# Designing a minibinder for a pineapple autophagy-related protein

The target is an autophagy-related protein from Ananas comosus.

Target sequence: MRQMLPFKEEFTFEERLQESKDILAKYPDRVPVVVERFSRTDLPEMEKRKFLVPCDMTVGQFIHILRSRLHLPSGKALFIFIQDTLPQTASIMDSMYQQYKDEDGFLYMCYSSEKTFG

Starting binder sequence: NEEEEEEEEIAEDLFLIAIKVKSKKEMKKIIKILDKIEDILLQRLYPDPEDKEEEKGIKEETEEEKKKRKRKQKILIIVALLKEKFEEYLKSNQ

Modelled complex:
């Protein structure tokens, strides 16, 4: 199985910026999100890393979707990080996007089975 | 929130009904069906770029359109939660 390159390594800044601009122009009620595995986790790689998330979805609702795509049982821990911060599950995805979006127009999330701050 | 509590409640009710009547083989089959439903719902949350979306540049969601989208989101979350419950059940040898 081939290991997928980080999104920022696979595509140039200009390619990513153009893509996010096209997405936002076409889908103003979505936020473009890239979800990637933390390199030191034992969690599986996700088949799909790019999501157009409805801007009014909560972080908690999105986490349920990610758990499902990873086939995680309810007892398996999953932590989602945005810029090394654990977002509150009640937070709205659009709020996370406006606060944490990258210069290329994507919101980057990282997942792990362990908290990295402790 | 109340929406997330309702979604969890529906998923739990469906799960409890299913485990009363389904074998381990049948539950694995249900998970595969839920995967397919989940794929469909995720795809529908992405508007078709070739459709009448050519008009979309200034189009904002009407209240009716928002309601339909929220309904799809609700179903997607319920499916995701239900799938998670089946995965745990099969793992833990309930």
């Amino acid at each position: 199985m081939r290991q997928m390159l980080p999104f920022k390594e696979e595509f140039t800044f200009e390619e990513r910026l153009q893509e996010s601009k096209d997405i936002l122009a076409k889908y103003p009620d979505r936020v473009p999100v890239v979800v990637e595995r933390f390199s030191r986790t034992d969690l599986p790689e996700m088949e799909k890393r790019k999501f157009l998330v409805p801007c009014d979805m909560t972080v908690g609702q999105f986490i349920h979707i990610l758990r499902s795509r990873l086939h995680l049982p309810s007892g398996k821990a999953l932590f989602i990080f945005i810029q090394d911060t654990l977002p509150q599950t009640a937070s709205i995805m659009d709020s996370m996007y406006q606060q944490y979006k990258d210069e290329d127009g994507f919101l980057y999330m990282c997942y792990s089975s362990e908290k990295t701050f402790g | 929130n109340e929406e997330e509590e309702e979604e969890e409640e529906i998923a739990e009710d469906l799960f409890l009904i299913a485990i009363k009547v389904k074998s381990k083989k049948e539950m694995k089959k249900i998970i595969k069906i839920l995967d397919k439903i989940e794929d469909i719902l995720l795809q529908r949350l992405y508007p078709d770029p070739e459709d009448k979306e050519e008009e979309k540049g200034i189009k904002e969601e009407t209240e009716e359109e928002k309601k339909k989208r929220k309904r799809k989101q609700k179903i997607l979350i319920i499916v995701a939660l239900l799938k998670e419950k089946f995965e745990e059940y099969l793992k833990s040898n309930q």

All structures here are predicted, and each verdict on binding is computed from them rather than measured.

## The binder's fourth helix and the loop before it

Round 1. What happens when the starting binder takes lysine in place of Glu60 and phenylalanine in place of Leu76?

Prediction: The variant ranks higher and becomes the best design so far. In the binder's loop, Glu60 has no lasting contact, whereas lysine rests against the target's Pro28 and forms a salt bridge with its Asp29. On the fourth helix, Leu76 meets only the target's Ile65, while the broader ring also reaches His64 and Ser68. Charge pairing and fuller packing could both contribute.

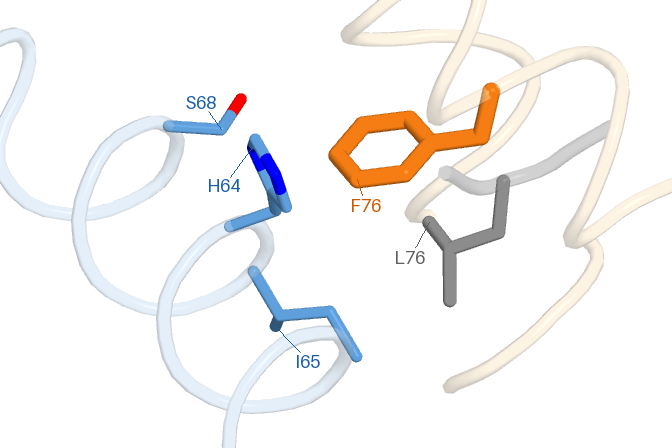
Phenylalanine in place of Leu76 beside the target's His64, Ile65 and Ser68, with the old side chain gray, the new one orange and target residues blue. Only one of the repeated predictions is pictured each time, with dashes for its possible hydrogen bonds; the discussion ignores those that don't recur across predictions.

Round 2. How does the binder fare with glutamine in place of Glu55, leucine in place of Lys66 and arginine in place of Lys70?

Prediction: It ranks lower than the best design so far, which stays. Loop residue 55 trades a backbone hydrogen bond to the target's Lys26 for hydrogen bonds to Lys26 and Tyr27. Arginine keeps Lys70's salt bridge to the target's Asp56, but uncharged leucine gives up Lys66's. That loss may matter, though no replacement is tested alone.

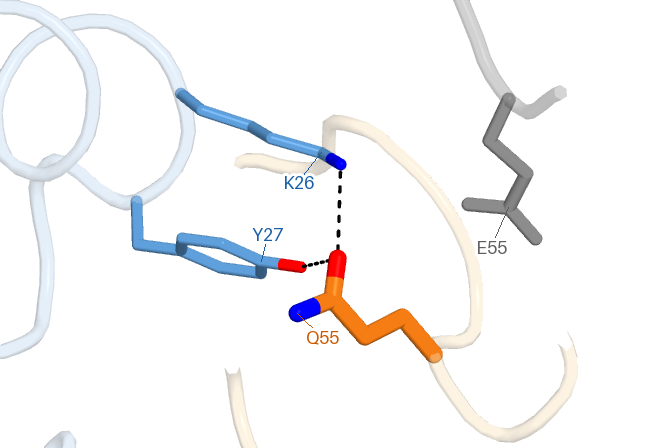
Glutamine in place of Glu55 near the target's Lys26 and Tyr27, with the old binder laid onto the new pose.

Round 3. What about methionine in place of the binder's Arg69, tyrosine in place of Lys70 and asparagine in place of Glu88?

Prediction: By the model, this variant is far less likely to bind, and it is dropped. No reliable pose emerges. Before, fourth-helix Arg69 and Lys70 both pair with the target's Asp56, while Glu88 touches its Ser74. Removing both positive charges beside an acidic residue is a plausible cause.

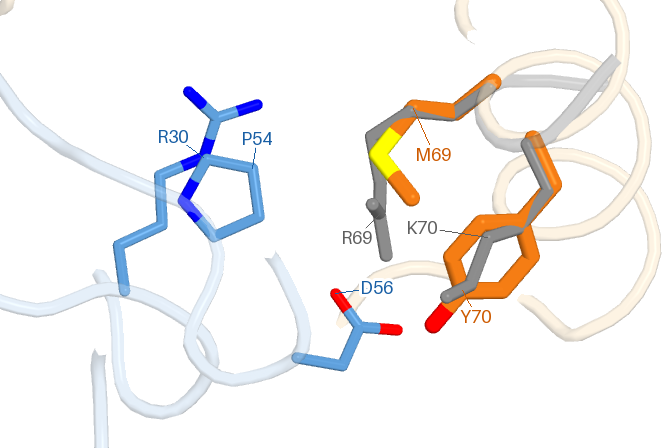
Methionine in place of Arg69 and tyrosine in place of Lys70, laid onto the earlier pose by the target's Arg30, Pro54 and Asp56.

Round 4. What comes of alanine in place of the binder's Glu55 and aspartate in place of Glu87?

Prediction: The pair ranks lower and is set aside. Residue 55 loses its backbone hydrogen bond to the target's Lys26, perhaps because the loop shifts. On the fourth helix, Asp87 settles against the target's Ser74, which glutamate only grazes. Both rounds that replace Glu55 rank lower, hinting that it suits this spot.

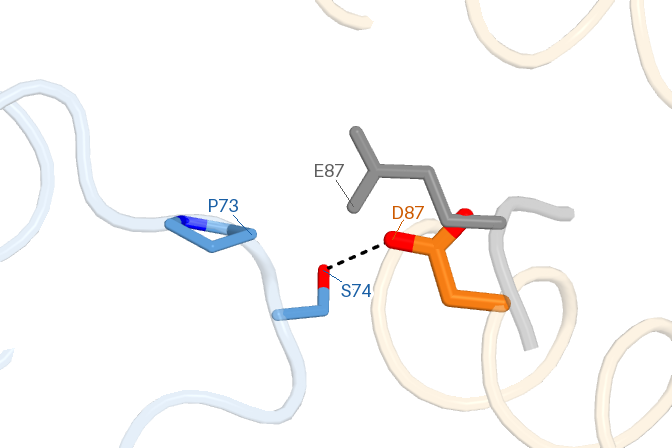
Aspartate in place of Glu87 near the target's Pro73 and Ser74.

## Around the target's Lys26 to Asp29

Round 5. How does the binder respond to tyrosine in place of Glu50, isoleucine in place of Lys59 and tryptophan in place of Glu84?

Prediction: Its rank is about the same, so nothing carries forward. Third-helix Tyr50 leans on the target's Lys50, which glutamate hardly reaches. Ile59 preserves lysine's backbone hydrogen bond with the target's Lys26 and its packing against Lys26 and Tyr27. Fourth-helix Trp84 exchanges a salt bridge to the target's Arg67 for packing against Arg67 and His64. The added bulk brings no net gain.

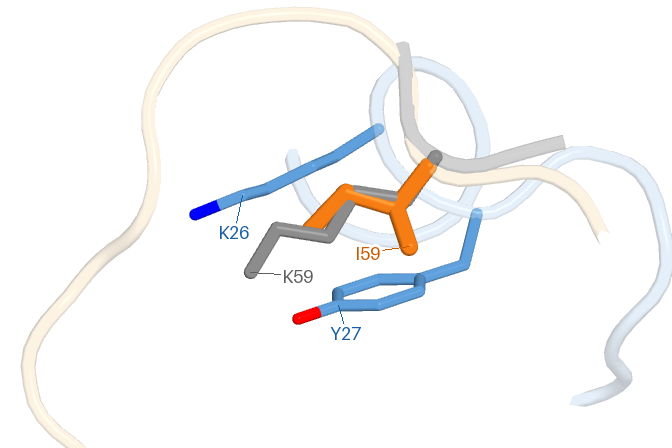
Isoleucine in place of Lys59 beside the target's Lys26 and Tyr27.

Round 6. What if the binder's loop has glutamate in place of Lys59 and glutamine in place of Glu61?

Prediction: The design ranks far lower and is discarded. The model cannot place it with confidence. Previously, Lys59 lies along the target's Lys26 and Tyr27, and Glu61's backbone hydrogen-bonds to its Asp29. Glutamine should ease the repulsion from Asp29, so simple charge matching at 61 does not explain this. Either replacement may disturb the loop.

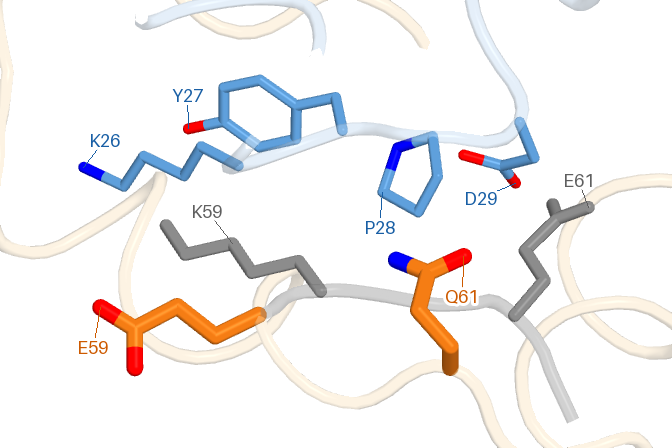
Glutamate in place of Lys59 and glutamine in place of Glu61 by the target's Lys26, Tyr27, Pro28 and Asp29.

Round 7. What is the effect of arginine in place of the binder's Lys60, tryptophan in place of Phe76 and leucine in place of Lys91?

Prediction: Binding becomes much less likely, by the model, and none is kept. No dependable pose remains. Arginine retains the charge Lys60 offers the target's Asp29, and Lys91 only brushes its Ser74. Suspicion therefore falls on tryptophan, which may be too large for Phe76's seat against the target's His64, Ile65 and Ser68.

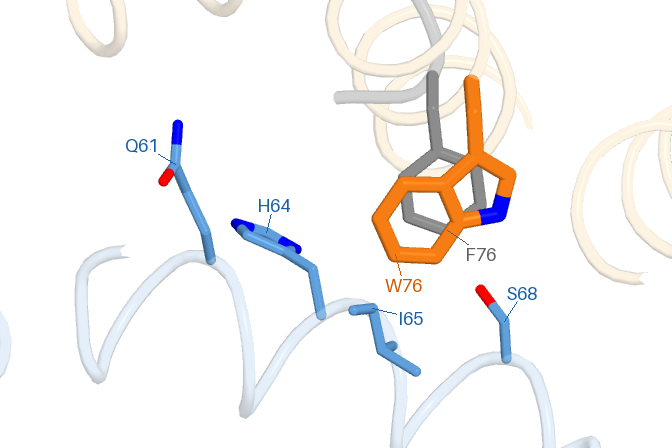
Tryptophan in place of Phe76 by the target's Gln61, His64, Ile65 and Ser68.

Round 8. Where does the binder stand with aspartate in place of Lys60 and arginine in place of Leu81?

Prediction: It ranks far lower, and the best design so far holds. The complex has no trustworthy pose. Aspartate puts a negative charge where lysine pairs with the target's Asp29, although the starting binder manages with glutamate there. Arginine also brings charge to the fourth helix where leucine lies against the target's His64. Both may hurt.

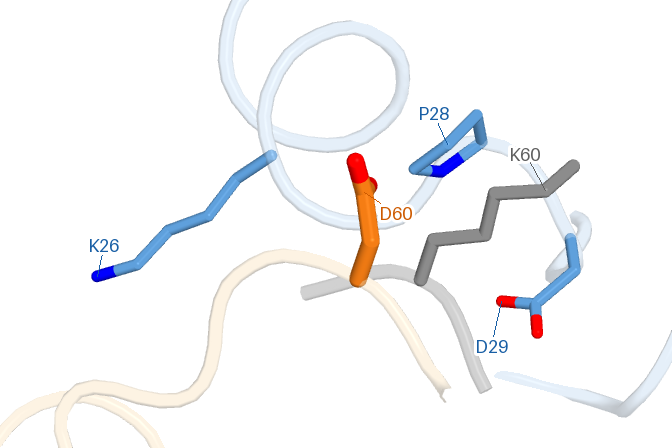
Aspartate in place of Lys60 near the target's Lys26, Pro28 and Asp29.

Round 9. What follows from leucine in place of the binder's Ile31, arginine in place of Lys66 and lysine in place of Glu84?

Prediction: The ranking barely moves, and the replacements are left behind. Second-helix residue 31 makes no steady target contact either way, and Arg66 maintains the salt bridge to the target's Asp56. Lys84 still touches the target's Ser74 but loses the bridge to Arg67, which appears dispensable.

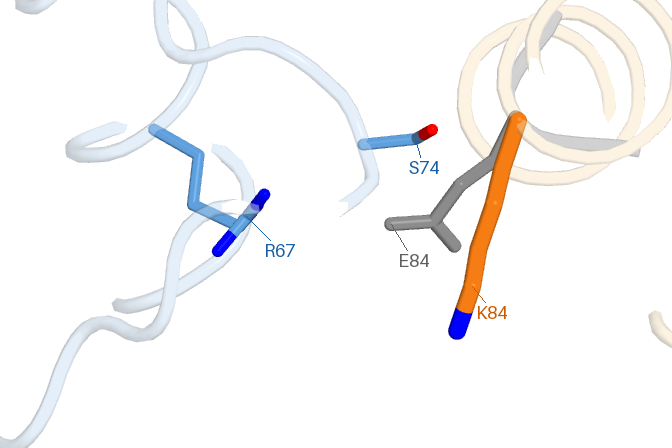
Lysine in place of Glu84 near the target's Arg67 and Ser74.

Round 10. How do leucine in place of the binder's Glu61 and phenylalanine in place of its Arg69 work out?

Prediction: The model finds the variant far less likely to bind, so it goes no further. Its pose is uncertain. Phenylalanine cannot reproduce arginine's salt bridge to the target's Asp56, and leucine alters the loop where it hydrogen-bonds to the target's Asp29. Each position has featured in an earlier steep fall, so either could be responsible.

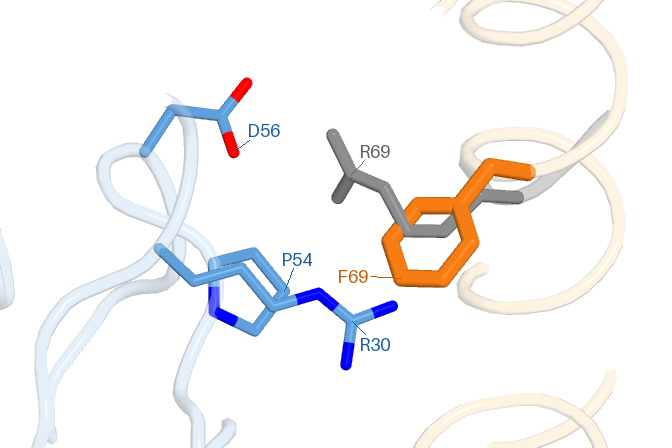
Phenylalanine in place of Arg69 by the target's Arg30, Pro54 and Asp56.

Round 11. And glutamate in place of the binder's Ile58, with tyrosine in place of Glu61?

Prediction: This combination ranks lower and is not adopted. It finds no convincing pose. Ile58 had rested on the target's Pro28, a nonpolar ring that probably suits a hydrocarbon side chain better than a charge. Replacing Glu61, beside the target's Asp29, again accompanies a decline.

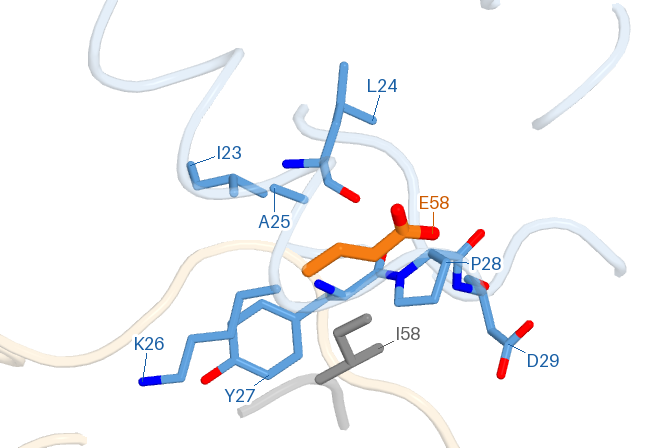
Glutamate in place of Ile58, laid onto the earlier pose along the target's Ile23 to Asp29.

## The binder's middle helices and nearby loops

Round 12. What happens with aspartate in place of the binder's Leu42, valine in place of Lys59 and glutamine in place of Lys70?

Prediction: By the model, the variant is more likely to bind, and it becomes the best design so far. Second-helix Leu42 lies against the target's Ile65, Ser68 and Arg69. Aspartate keeps only Arg69 but adds a salt bridge to it, as does the binder's Asp48, so acids around this arginine may explain the gain. Val59 retains lysine's contacts. Gln70 hydrogen-bonds to the target's Asp56, and the bridges from binder positions 66 and 70 disappear, suggesting neither is essential.

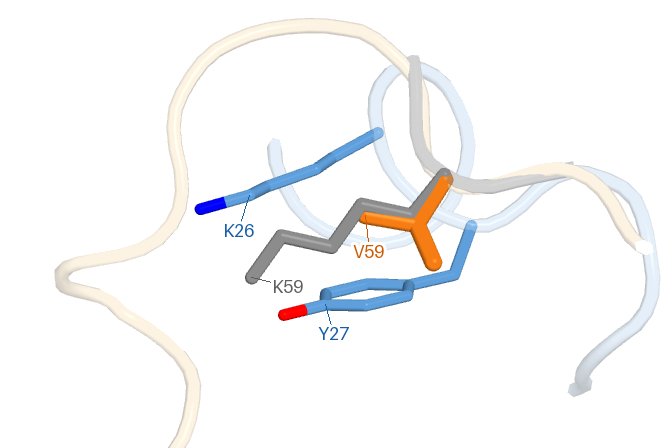
Valine in place of Lys59 beside the target's Lys26 and Tyr27.

Round 13. What does the binder make of leucine in place of Tyr46 and leucine in place of Lys52?

Prediction: It ranks higher, and both replacements carry forward. Loop residue Tyr46 touches the target's Met57 and Ile65. Leucine meets Val53, Phe62 and Ile65 instead, keeping the backbone hydrogen bond to the target's Arg69. The smaller side chain plausibly fits this hydrophobic patch better. Third-helix Leu52 stays against the target's Tyr27, its backbone hydrogen bond moving there from Lys26, and may share the credit.

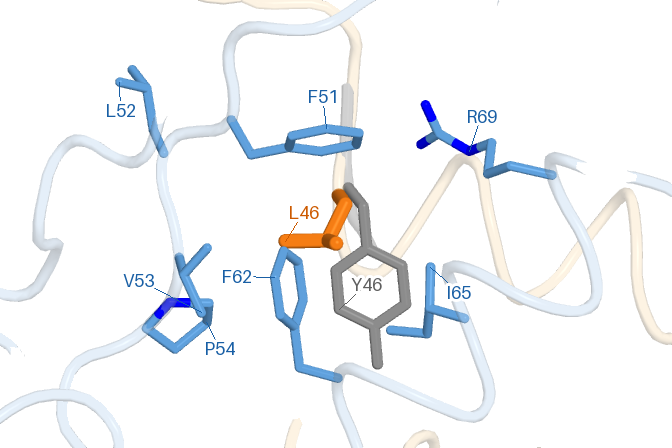
Leucine in place of Tyr46 among target residues including Phe51, Val53, Phe62, Ile65 and Arg69.

Round 14. What about isoleucine in place of the binder's Glu50, isoleucine in place of Glu61 and glutamine in place of Glu84?

Prediction: The rank falls far lower, and the variant is dropped. No pose is secure. The glutamates had offered salt bridges to the target's Lys48 and Arg67, from positions 50 and 84, and a backbone bond to its Asp29, from 61. Since 50 and 84 have tolerated other replacements, 61 is the likeliest cause.

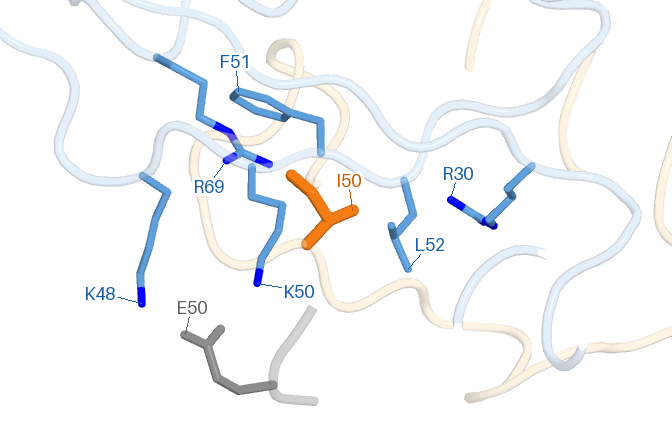
Isoleucine in place of Glu50, laid onto the earlier pose near the target's Lys48, Lys50 and Phe51.

Round 15. How does the binder do with alanine in place of Glu53 and aspartate in place of Glu84?

Prediction: It is about as likely to bind as before, by the model, and neither is kept. Third-helix residue 53 hydrogen-bonds to the target's Lys26 through its backbone, which alanine preserves and extends to Tyr27. The shorter Asp84 touches the target's Ser74 but loses the Arg67 bridge, again at no evident cost.

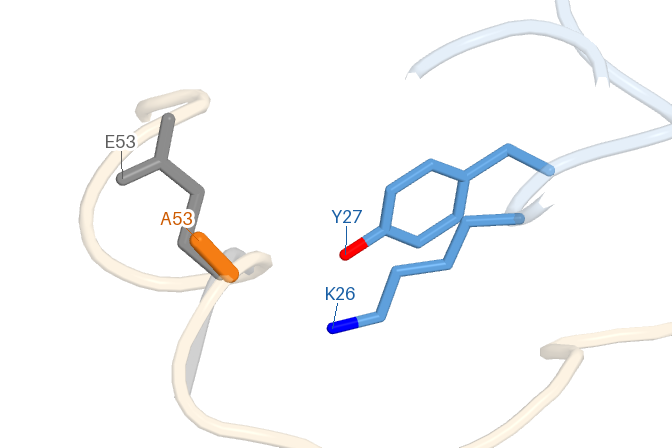
Alanine in place of Glu53 beside the target's Lys26 and Tyr27.

## Along the target's Gln61 helix and its surroundings

Round 16. What results from tyrosine in place of the binder's Glu4, leucine in place of Asp39 and histidine in place of Ile77?

Prediction: The variant ranks lower and is passed over. Where first-helix Glu4 scarcely reaches the target's Thr89, tyrosine hydrogen-bonds to it and also meets Thr58, Gly60 and Ala90. Second-helix residue 39 loses a faint touch on the target's Ser68. Fourth-helix His77 keeps isoleucine's contact with the target's Gln61 but not His64. Poorer packing there may outweigh tyrosine's new contacts.

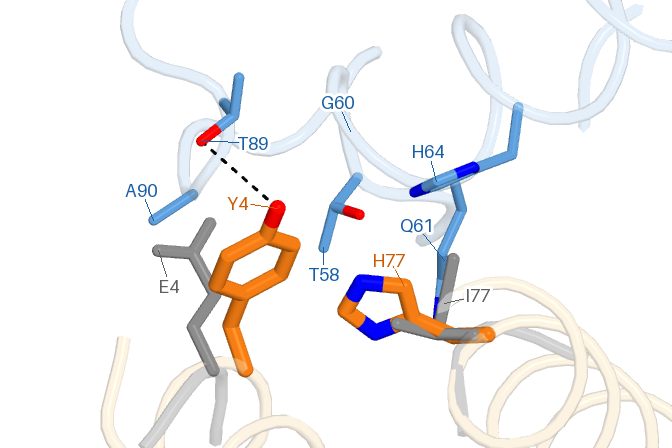
Tyrosine in place of Glu4 and histidine in place of Ile77 near the target's Gln61, His64 and Thr89, with the old binder laid onto the new pose.

Round 17. What of isoleucine in place of the binder's Leu45, arginine in place of Lys66 and valine in place of Ile77?

Prediction: This design ranks higher and takes over as the best design so far. Second-helix Ile45 only skims the target's Ile65, which leucine presses against. Residue 66 remains marginal at the target's Asp56, and Val77 keeps its Gln61 and His64 contacts. These changes do not explain the gain. A slight reseating might, since the binder's Leu46 now reaches the target's Phe51, while Glu4 and Glu38 hydrogen-bond to Thr89 and Ser68, respectively.

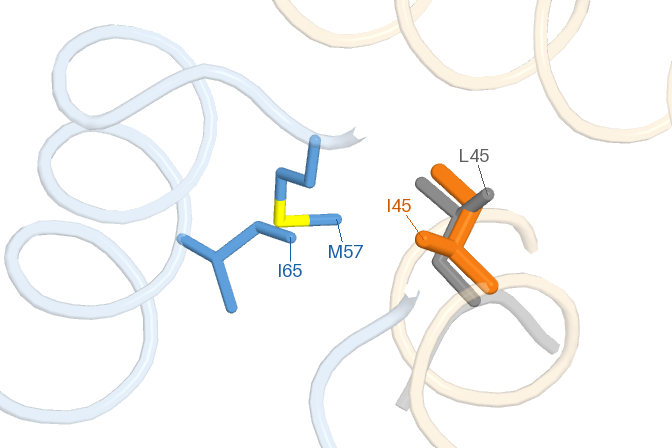
Isoleucine in place of Leu45 near the target's Met57 and Ile65.

Round 18. How does the binder fare with proline in place of Asp48, alanine in place of Glu53 and aspartate in place of Glu84?

Prediction: It ranks about level, so the best design so far stands. In the loop, proline gives up Asp48's contact with the target's Lys48 and its salt bridge to Arg69. Ala53 loses the backbone bond to the target's Lys26, and residue 84 stays against its Ser74. The lost contacts seem expendable, or are offset by new hydrogen bonds from the binder's Ile45 and Glu87.

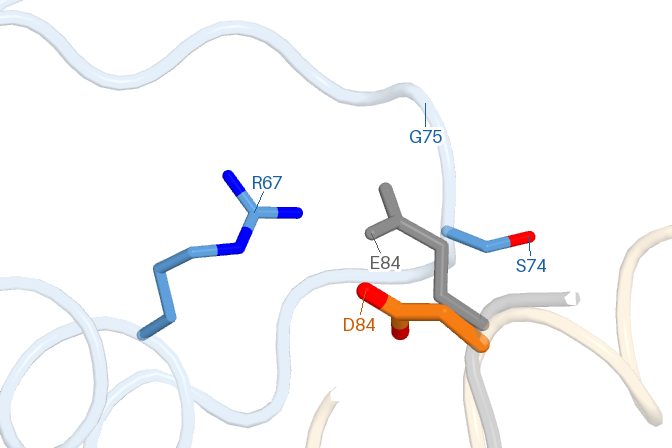
Aspartate in place of Glu84 near the target's Arg67, Ser74 and Gly75.

## The whole interface

The overall best comes from round 17 and carries the replacements of rounds 1, 12, 13 and 17. It ranks far higher than the starting binder, with a confidently predicted interface.

Final binder sequence: NEEEEEEEEIAEDLFLIAIKVKSKKEMKKIIKILDKIEDILDQRILPDPEDLEEEKGIVKETEEERKKRQRKQKIFVIVALLKEKFEEYLKSNQ

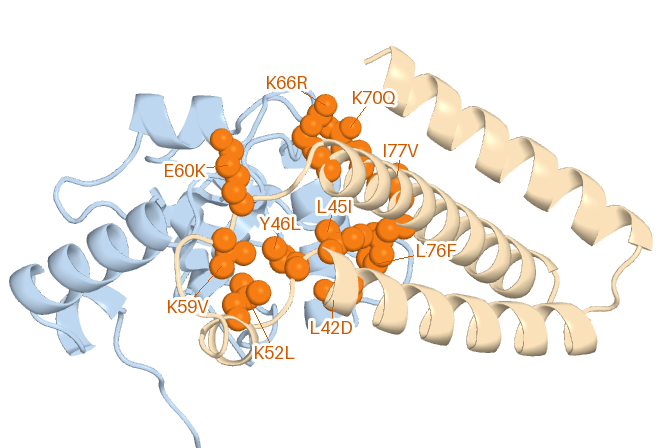
The final complex, with the target pale blue, the binder pale orange and side chains that differ from the start as orange spheres.

What does this target want from a binder? Since replacements always come in groups, each preference is an inference. The predictions favor leucine at binder position 46, against the target's Phe51, Val53, Phe62 and Ile65. Along the target's Gln61, His64 and Ile65, they favor nonpolar side chains of the right size: phenylalanine at 76, valine or isoleucine at 77 and leucine at 81.

Along the target's Lys26 to Asp29, they favor backbone hydrogen bonds supported by the binder's Leu52, Glu55, Ile58, Val59, Lys60 and Glu61. They also favor opposite charges in two places, binder Asp42 with target Arg69 and binder Arg69 with target Asp56. Binder positions 53 and 84 look permissive.

The predictions disfavor replacing the binder's Glu61, despite its like-charged neighbor, or making its Arg69 nonpolar. More tentatively, they warn against acids at binder positions 58 to 60, tryptophan at 76, histidine at 77 and arginine at 81.